The target is the PTS transporter subunit EIIB from Glaesserella parasuis.

Target sequence: MAPKIITALGGAENIEYLDFCLTRLRVQLKSKDKIDRKGLKAFGAAEVVQIVENNVHVIFGTKSESYANAINAILKKYLECLN

Starting nanobody, numbered sequentially along the chain: QVQLVESGGGLAKPGGSLRLSCVATGTGYKIQIMGWYRQAPGKDRELVAEITSRGSTNYADSVKGRFTISRDDAKNAVYLQMSDLKSEDTAVYYCNIMTFESSGNYFRKLYYWGQGTRVTVSS

Predicted structure:
Amino acid sequence: MAPKIITALGGAENIEYLDFCLTRLRVQLKSKDKIDRKGLKAFGAAEVVQIVENNVHVIFGTKSESYANAINAILKKYLECLN
Amino acid sequence: QVQLVESGGGLAKPGGSLRLSCVATGTGYKIQIMGWYRQAPGKDRELVAEITSRGSTNYADSVKGRFTISRDDAKNAVYLQMSDLKSEDTAVYYCNIMTFESSGNYFRKLYYWGQGTRVTVSS
């Protein structure tokens, strides 16, 4: 699931910041125009909320922490292996 | 805390050479990407060259074959060897680095910029 969520957020290169709070992912992107909102909902997001600028909250409910951890692990490997 | 100090800018004639240097201090993190950007008057800042921690490079088309980027991780330094300089290379050159911080519950890219070093190419 985490790789699909990363793709729907515009890929690892588009993600500048990610954590979770309660029932949501909090994400800062380079460009919000690369978001696949339909894909995020298909992957279990109840809602995709645009905040100011390129900040987005994705409402995954109780899965939010596990998704944040899995996505962070992928992003870390991506950056450590940049070639 | 983090500081980037550029040096090596100045005046050059067309066809000449300059070598830019940038040393990063105060980083608590491995530096993933080091690079050079430039901004000419009235234009947007543009990428000139970047180099990853594994040594992979990316160059703007306008400088390919004339400029060479390199890094020295022991010194946390990045260099730009500029050869065959042209008037359109006149700009302020900025050192840039990208790192990240990560824990089990968050991820954040961190960007740091130098103050810039001026390069002027004129006859």

All structures and binding effects described here, however plausible, are computed predictions rather than measurements.

Phe100Arg changes a CDR3 residue of the binder that rests against the target's helical Lys76, Leu79 and Glu80. Introduce it and what you get is a steep decline in predicted binding. No reliable pose emerges. A flexible, charged side chain is probably a poor substitute for a ring lying on leucine and the hydrocarbon stems of its neighbours. The starting design remains the template, the best design so far, on which each variant is built.

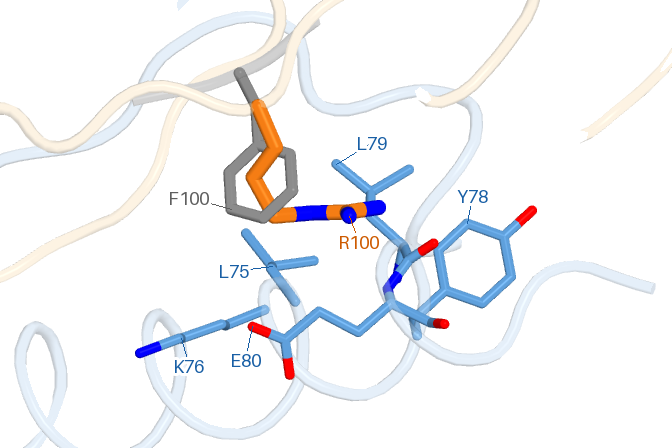
Phe100Arg laid onto the template's pose near target Lys76, Leu79 and Glu80, with the old side chain gray, the new one orange and target residues blue. Dashes in these pictures mark polar contacts in a single prediction; a bond that most other predictions lack is treated as absent in the text.

Phe100Asp puts a negative charge on the same patch. This variant shows far poorer predicted binding, again without a dependable pose. With both charges disfavoured, the site appears to need nonpolar contact.

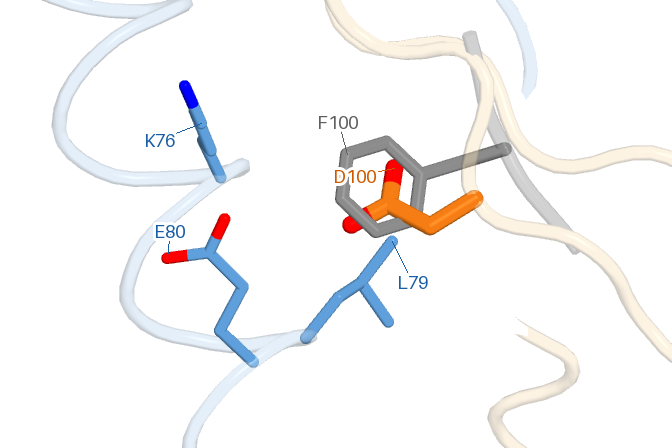
Phe100Asp laid onto the template's pose, with target Lys76, Leu79 and Glu80.

Arg54Lys and Arg108Asp come together. In the binder, Arg54 of CDR2 touches target Cys81 and Leu82, and Arg108 of CDR3 lies against target Tyr17. The pair is a large predicted regression from the template. The complex cannot be placed with confidence, so contacts cannot say which change is responsible.

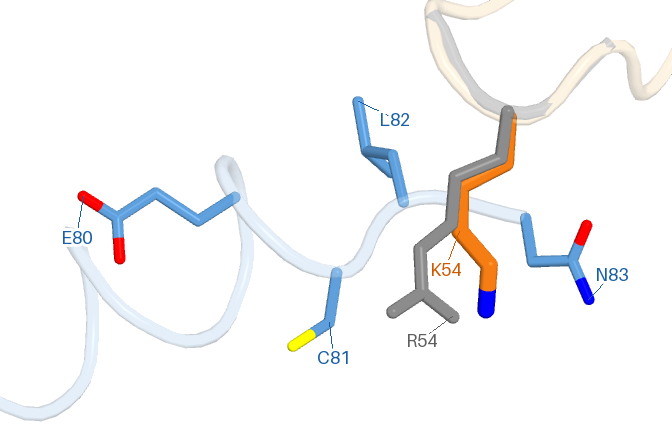
Arg54Lys laid onto the template's pose, with target Glu80 through Asn83.

Phe107Tyr and Tyr111Phe add one hydroxyl to CDR3 and remove another. Phe107 contacts the target's Ile15, Glu16, Leu75 and Leu79 and pairs its backbone with Leu18, while Tyr111 hydrogen-bonds to target Glu16. Relative to the template, this variant is predicted to bind worse. Tyr107 keeps the old contacts and adds target Tyr17, but Phe111 has no steady partner, and binder Lys109 loses its salt bridge to Glu16. Weaker polar contact around Glu16 is a plausible cause, though neither change is tested alone.

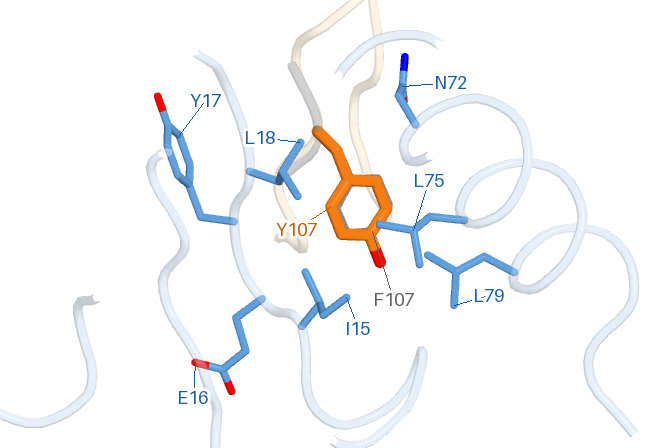
Phe107Tyr with target Ile15 through Leu18, Leu75 and Leu79.

Ser102Glu replaces a small CDR3 residue that hydrogen-bonds to Asn72 on the target helix. The predicted outcome for target engagement is a large loss. No trustworthy pose results. Glutamate may be too long or too costly to bury here, even with target Lys76 nearby.

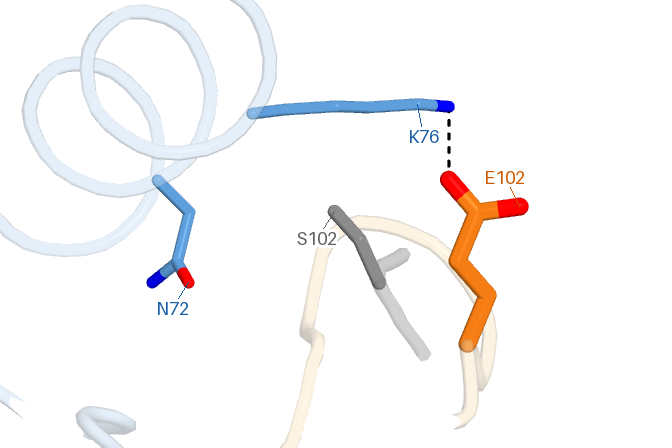
Ser102Glu with target Asn72 and Lys76.

Ser102Thr keeps the hydroxyl at that Asn72 contact and adds a methyl group. Make this change and there is no real shift in predicted binding. Thr102 trades the hydrogen bond for contact with target Lys76, and binder Phe107 reaches Asn72. A small, neutral residue seems sufficient, and the template keeps serine.

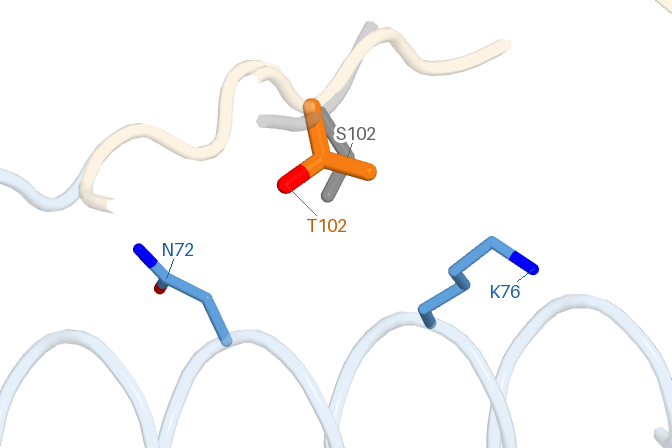
Ser102Thr with target Asn72 and Lys76.

Ser103Gly and Tyr111Met alter one CDR3 residue that only grazes target Asn72 and another that bonds to target Glu16. The variant shows much poorer predicted binding. Gly103 remains marginal, Met111 finds no stable contact, and binder Lys109 loses both its Glu16 salt bridge and its hydrogen bond to the backbone of target Ile15. Both variants lacking Tyr111 disturb Lys109 this way, suggesting that the tyrosine supports it, although the glycine may also contribute.

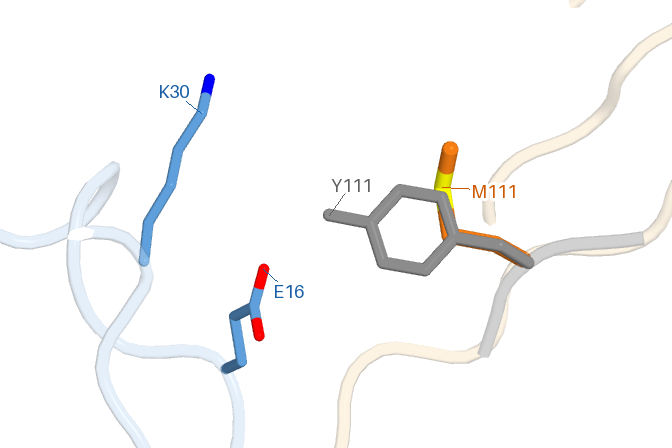
Tyr111Met with target Glu16 and Lys30.

Phe100Val shrinks the side chain spanning target Lys76, Leu79 and Glu80 while keeping it nonpolar. The result is a predicted regression from the template, milder than with either charge. Val100 reaches only Leu79, and a new hydrogen bond from binder Ser56 to the backbone of target Asn83 does not compensate. Size apparently matters here as well as hydrophobicity.

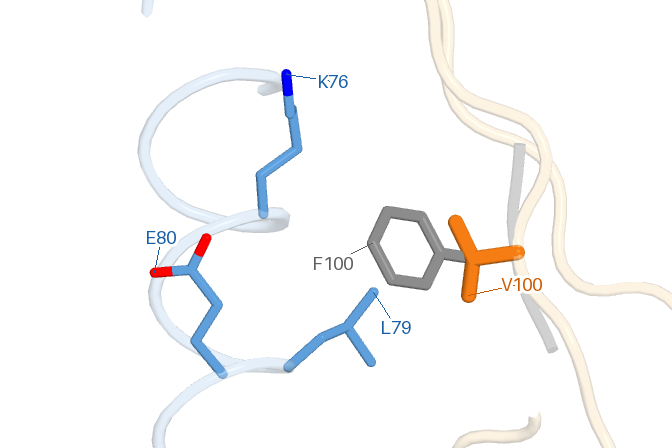
Phe100Val with target Lys76, Leu79 and Glu80.

Gln32Ala shortens a CDR1 residue that touches target Leu79. Relative to the template, it is expected to bind better. Ala32 still meets Leu79, while the binder's Lys30 and Thr52 gain hydrogen bonds to the backbone of target Glu80 and Leu82, respectively. Binder Phe107 gives up contact with target Ile15 and Glu16. Removing a long polar side chain may let the loops settle closer to the end of the helix. This variant becomes the template.

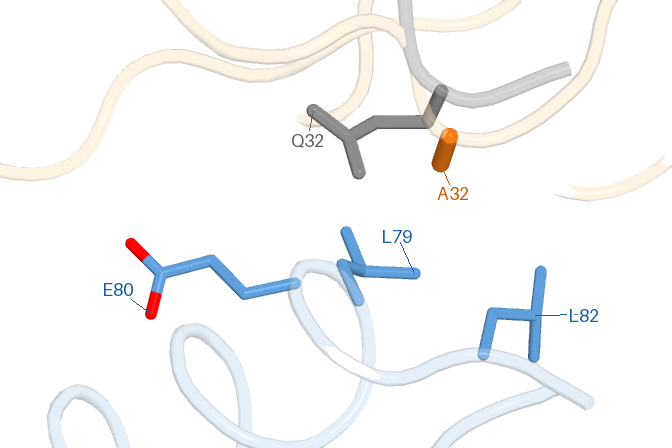
Gln32Ala with target Leu79, Glu80 and Leu82.

Asn105Gly removes a CDR3 side chain that now lies against target Phe20, Ala68 and Asn69. The predicted outcome for engagement is an improvement. The Gly105 backbone hydrogen-bonds to Asn69, and binder Ser53 gains a bond to the backbone of target Leu79, though the bond from binder Lys30 disappears. Glycine probably lets the loop turn snugly against the helix. The change is carried forward.

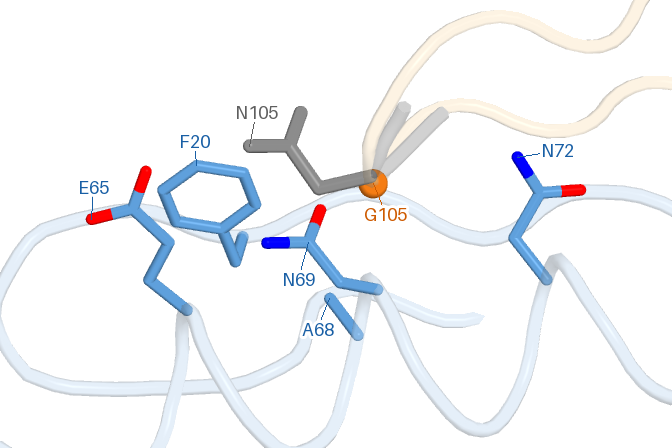
Asn105Gly with target Phe20, Ala68, Asn69 and Asn72.

Phe107Gly removes the binder ring that sits on target Leu75 and Leu79, at the residue whose backbone pairs with Leu18. Introduce it and predicted binding falls sharply. Gly107 holds no steady contact and the pose moves, breaking the contacts of binder Ser53 and Met98 with Leu79 and of Ser102 with target Asn72. The ring likely anchors CDR3 between the target's strand and helix.

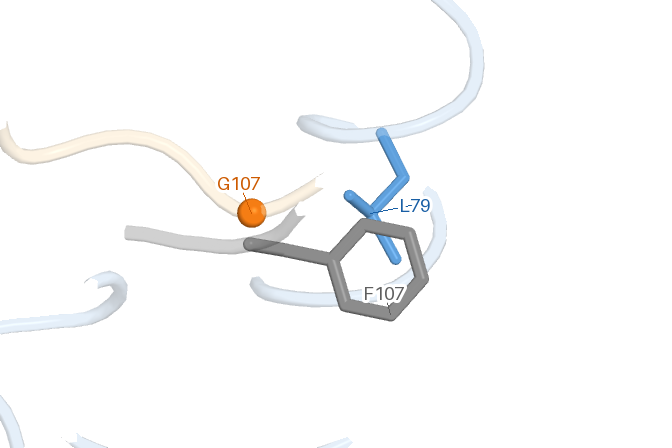
Phe107Gly, with the old binder laid onto the new pose beside target Leu79.

Met98Leu and Phe107Leu put leucine at two CDR3 positions that touch target Leu79, the second also contacting Leu75 and Leu18. This variant shows far poorer predicted binding and has no convincing pose. Leucine may not fill the space of the ring, or its branching may fit badly at position 98; the two effects cannot be separated.

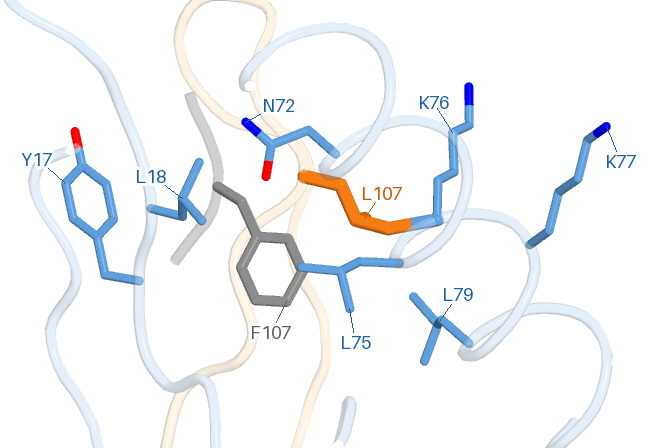
Phe107Leu with target Tyr17, Leu18, Leu75 and Leu79.

Thr52Tyr and Ser53Ile enlarge two CDR2 residues. Thr52 touches target Leu82 and Asn83 and bonds to the Leu82 backbone, while Ser53 bonds to the backbone of target Leu79, Glu80 and Leu82. Together the changes are a predicted improvement on the template. Those hydrogen bonds go, but Tyr52 lies against Leu82 and Asn83, Ile53 covers Glu80, Cys81 and Leu82, and the backbone of binder Ser56 bonds to Asn83. Broader nonpolar packing around the target's C-terminal end seems to outweigh the lost bonds. Both changes enter the template, with the credit shared.

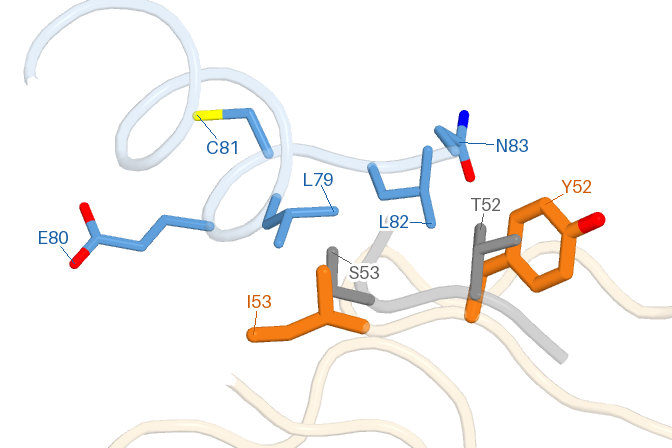
Thr52Tyr and Ser53Ile with target Leu79 through Asn83.

Tyr52Trp and Ser56Glu alter the binder's new ring on target Leu82 and Asn83 and the serine that also holds Asn83. Relative to the template, the pair is predicted to bind far worse. Trp52 contacts target Tyr78 instead, Glu56 has no lasting partner, and binder Ile33 and Arg54 lose, respectively, their packing and backbone bond with Leu82. Extra bulk, added charge or both may dislodge the target's tail.

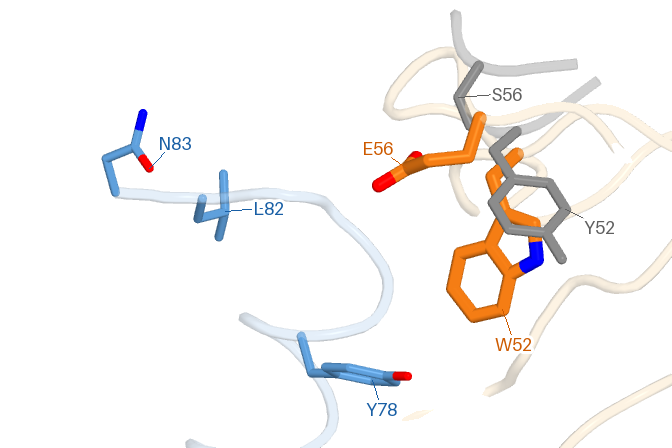
Tyr52Trp and Ser56Glu with target Tyr78, Leu82 and Asn83.

Ile33Ser and Tyr106Met change a CDR1 residue on target Leu82 and a CDR3 residue that touches target Tyr17 and bonds through its backbone to Asn72. The predicted outcome for engagement is essentially no change. Ser33 only brushes Leu82, while Met106 keeps both contacts and adds target Asp19. Either both changes are tolerated or their effects cancel, and neither is kept.

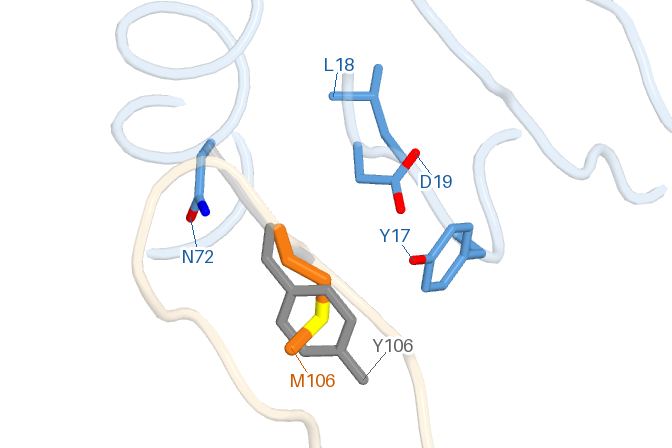
Tyr106Met with target Tyr17, Asp19 and Asn72.

Arg54Asn and Gly104Ser come together. Binder Arg54 lies along target Cys81, Leu82 and Asn83, with a backbone bond to Leu82, and the Gly104 backbone bonds to target Asn72. Introduce both and what you get is a large decline in predicted binding. Asn54 touches only Leu82, binder Tyr52 and Ser56 lose contacts with Asn83, and Ser104 bonds to target Asn69 instead. A looser hold on the tail is a likely cause, but the serine could also strain the CDR3 turn.

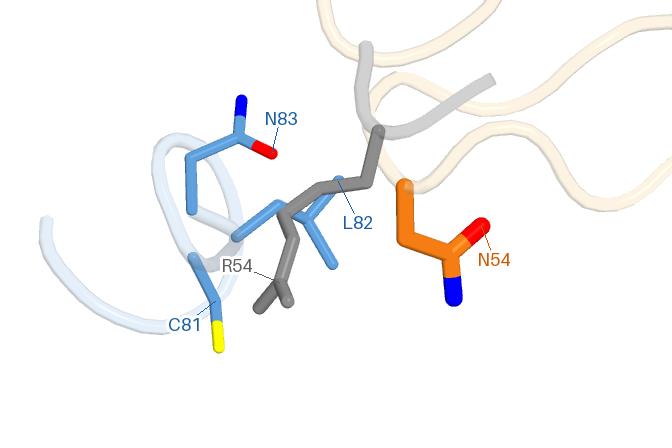
Arg54Asn with target Cys81, Leu82 and Asn83.

The best design overall carries Gln32Ala, Thr52Tyr, Ser53Ile and Asn105Gly. It has a confidently modelled interface and is predicted to bind far better than the starting nanobody.

Final sequence: QVQLVESGGGLAKPGGSLRLSCVATGTGYKIAIMGWYRQAPGKDRELVAEIYIRGSTNYADSVKGRFTISRDDAKNAVYLQMSDLKSEDTAVYYCNIMTFESSGGYFRKLYYWGQGTRVTVSS

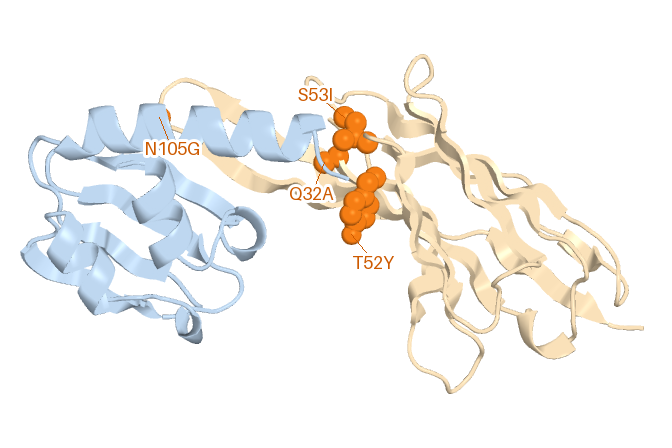
The final complex, with the target pale blue, the binder pale orange and side chains that differ from the start as orange spheres.

The predictions favor a binder that surrounds the target's Leu75 and Leu79 with nonpolar side chains: phenylalanine at 100 and 107, alongside Met98 and a small Ala32. At the target's strand, they favor backbone pairing from binder positions 107 and 109, with Lys109 and Tyr111 both holding Glu16. Near target Asn69 and Asn72, they favor a compact loop with serine or threonine at 102 and glycine at 105. Around target Leu82, they favor Tyr52 and Ile53 together, with Arg54 and Ser56 retained.

The changes they disfavor are charge or a smaller side chain at binder position 100, glutamate at 102 and loss of the ring at 107. Replacing Arg54 or Tyr111, or combining Trp52 with Glu56, also looks risky, though that evidence comes only from paired changes.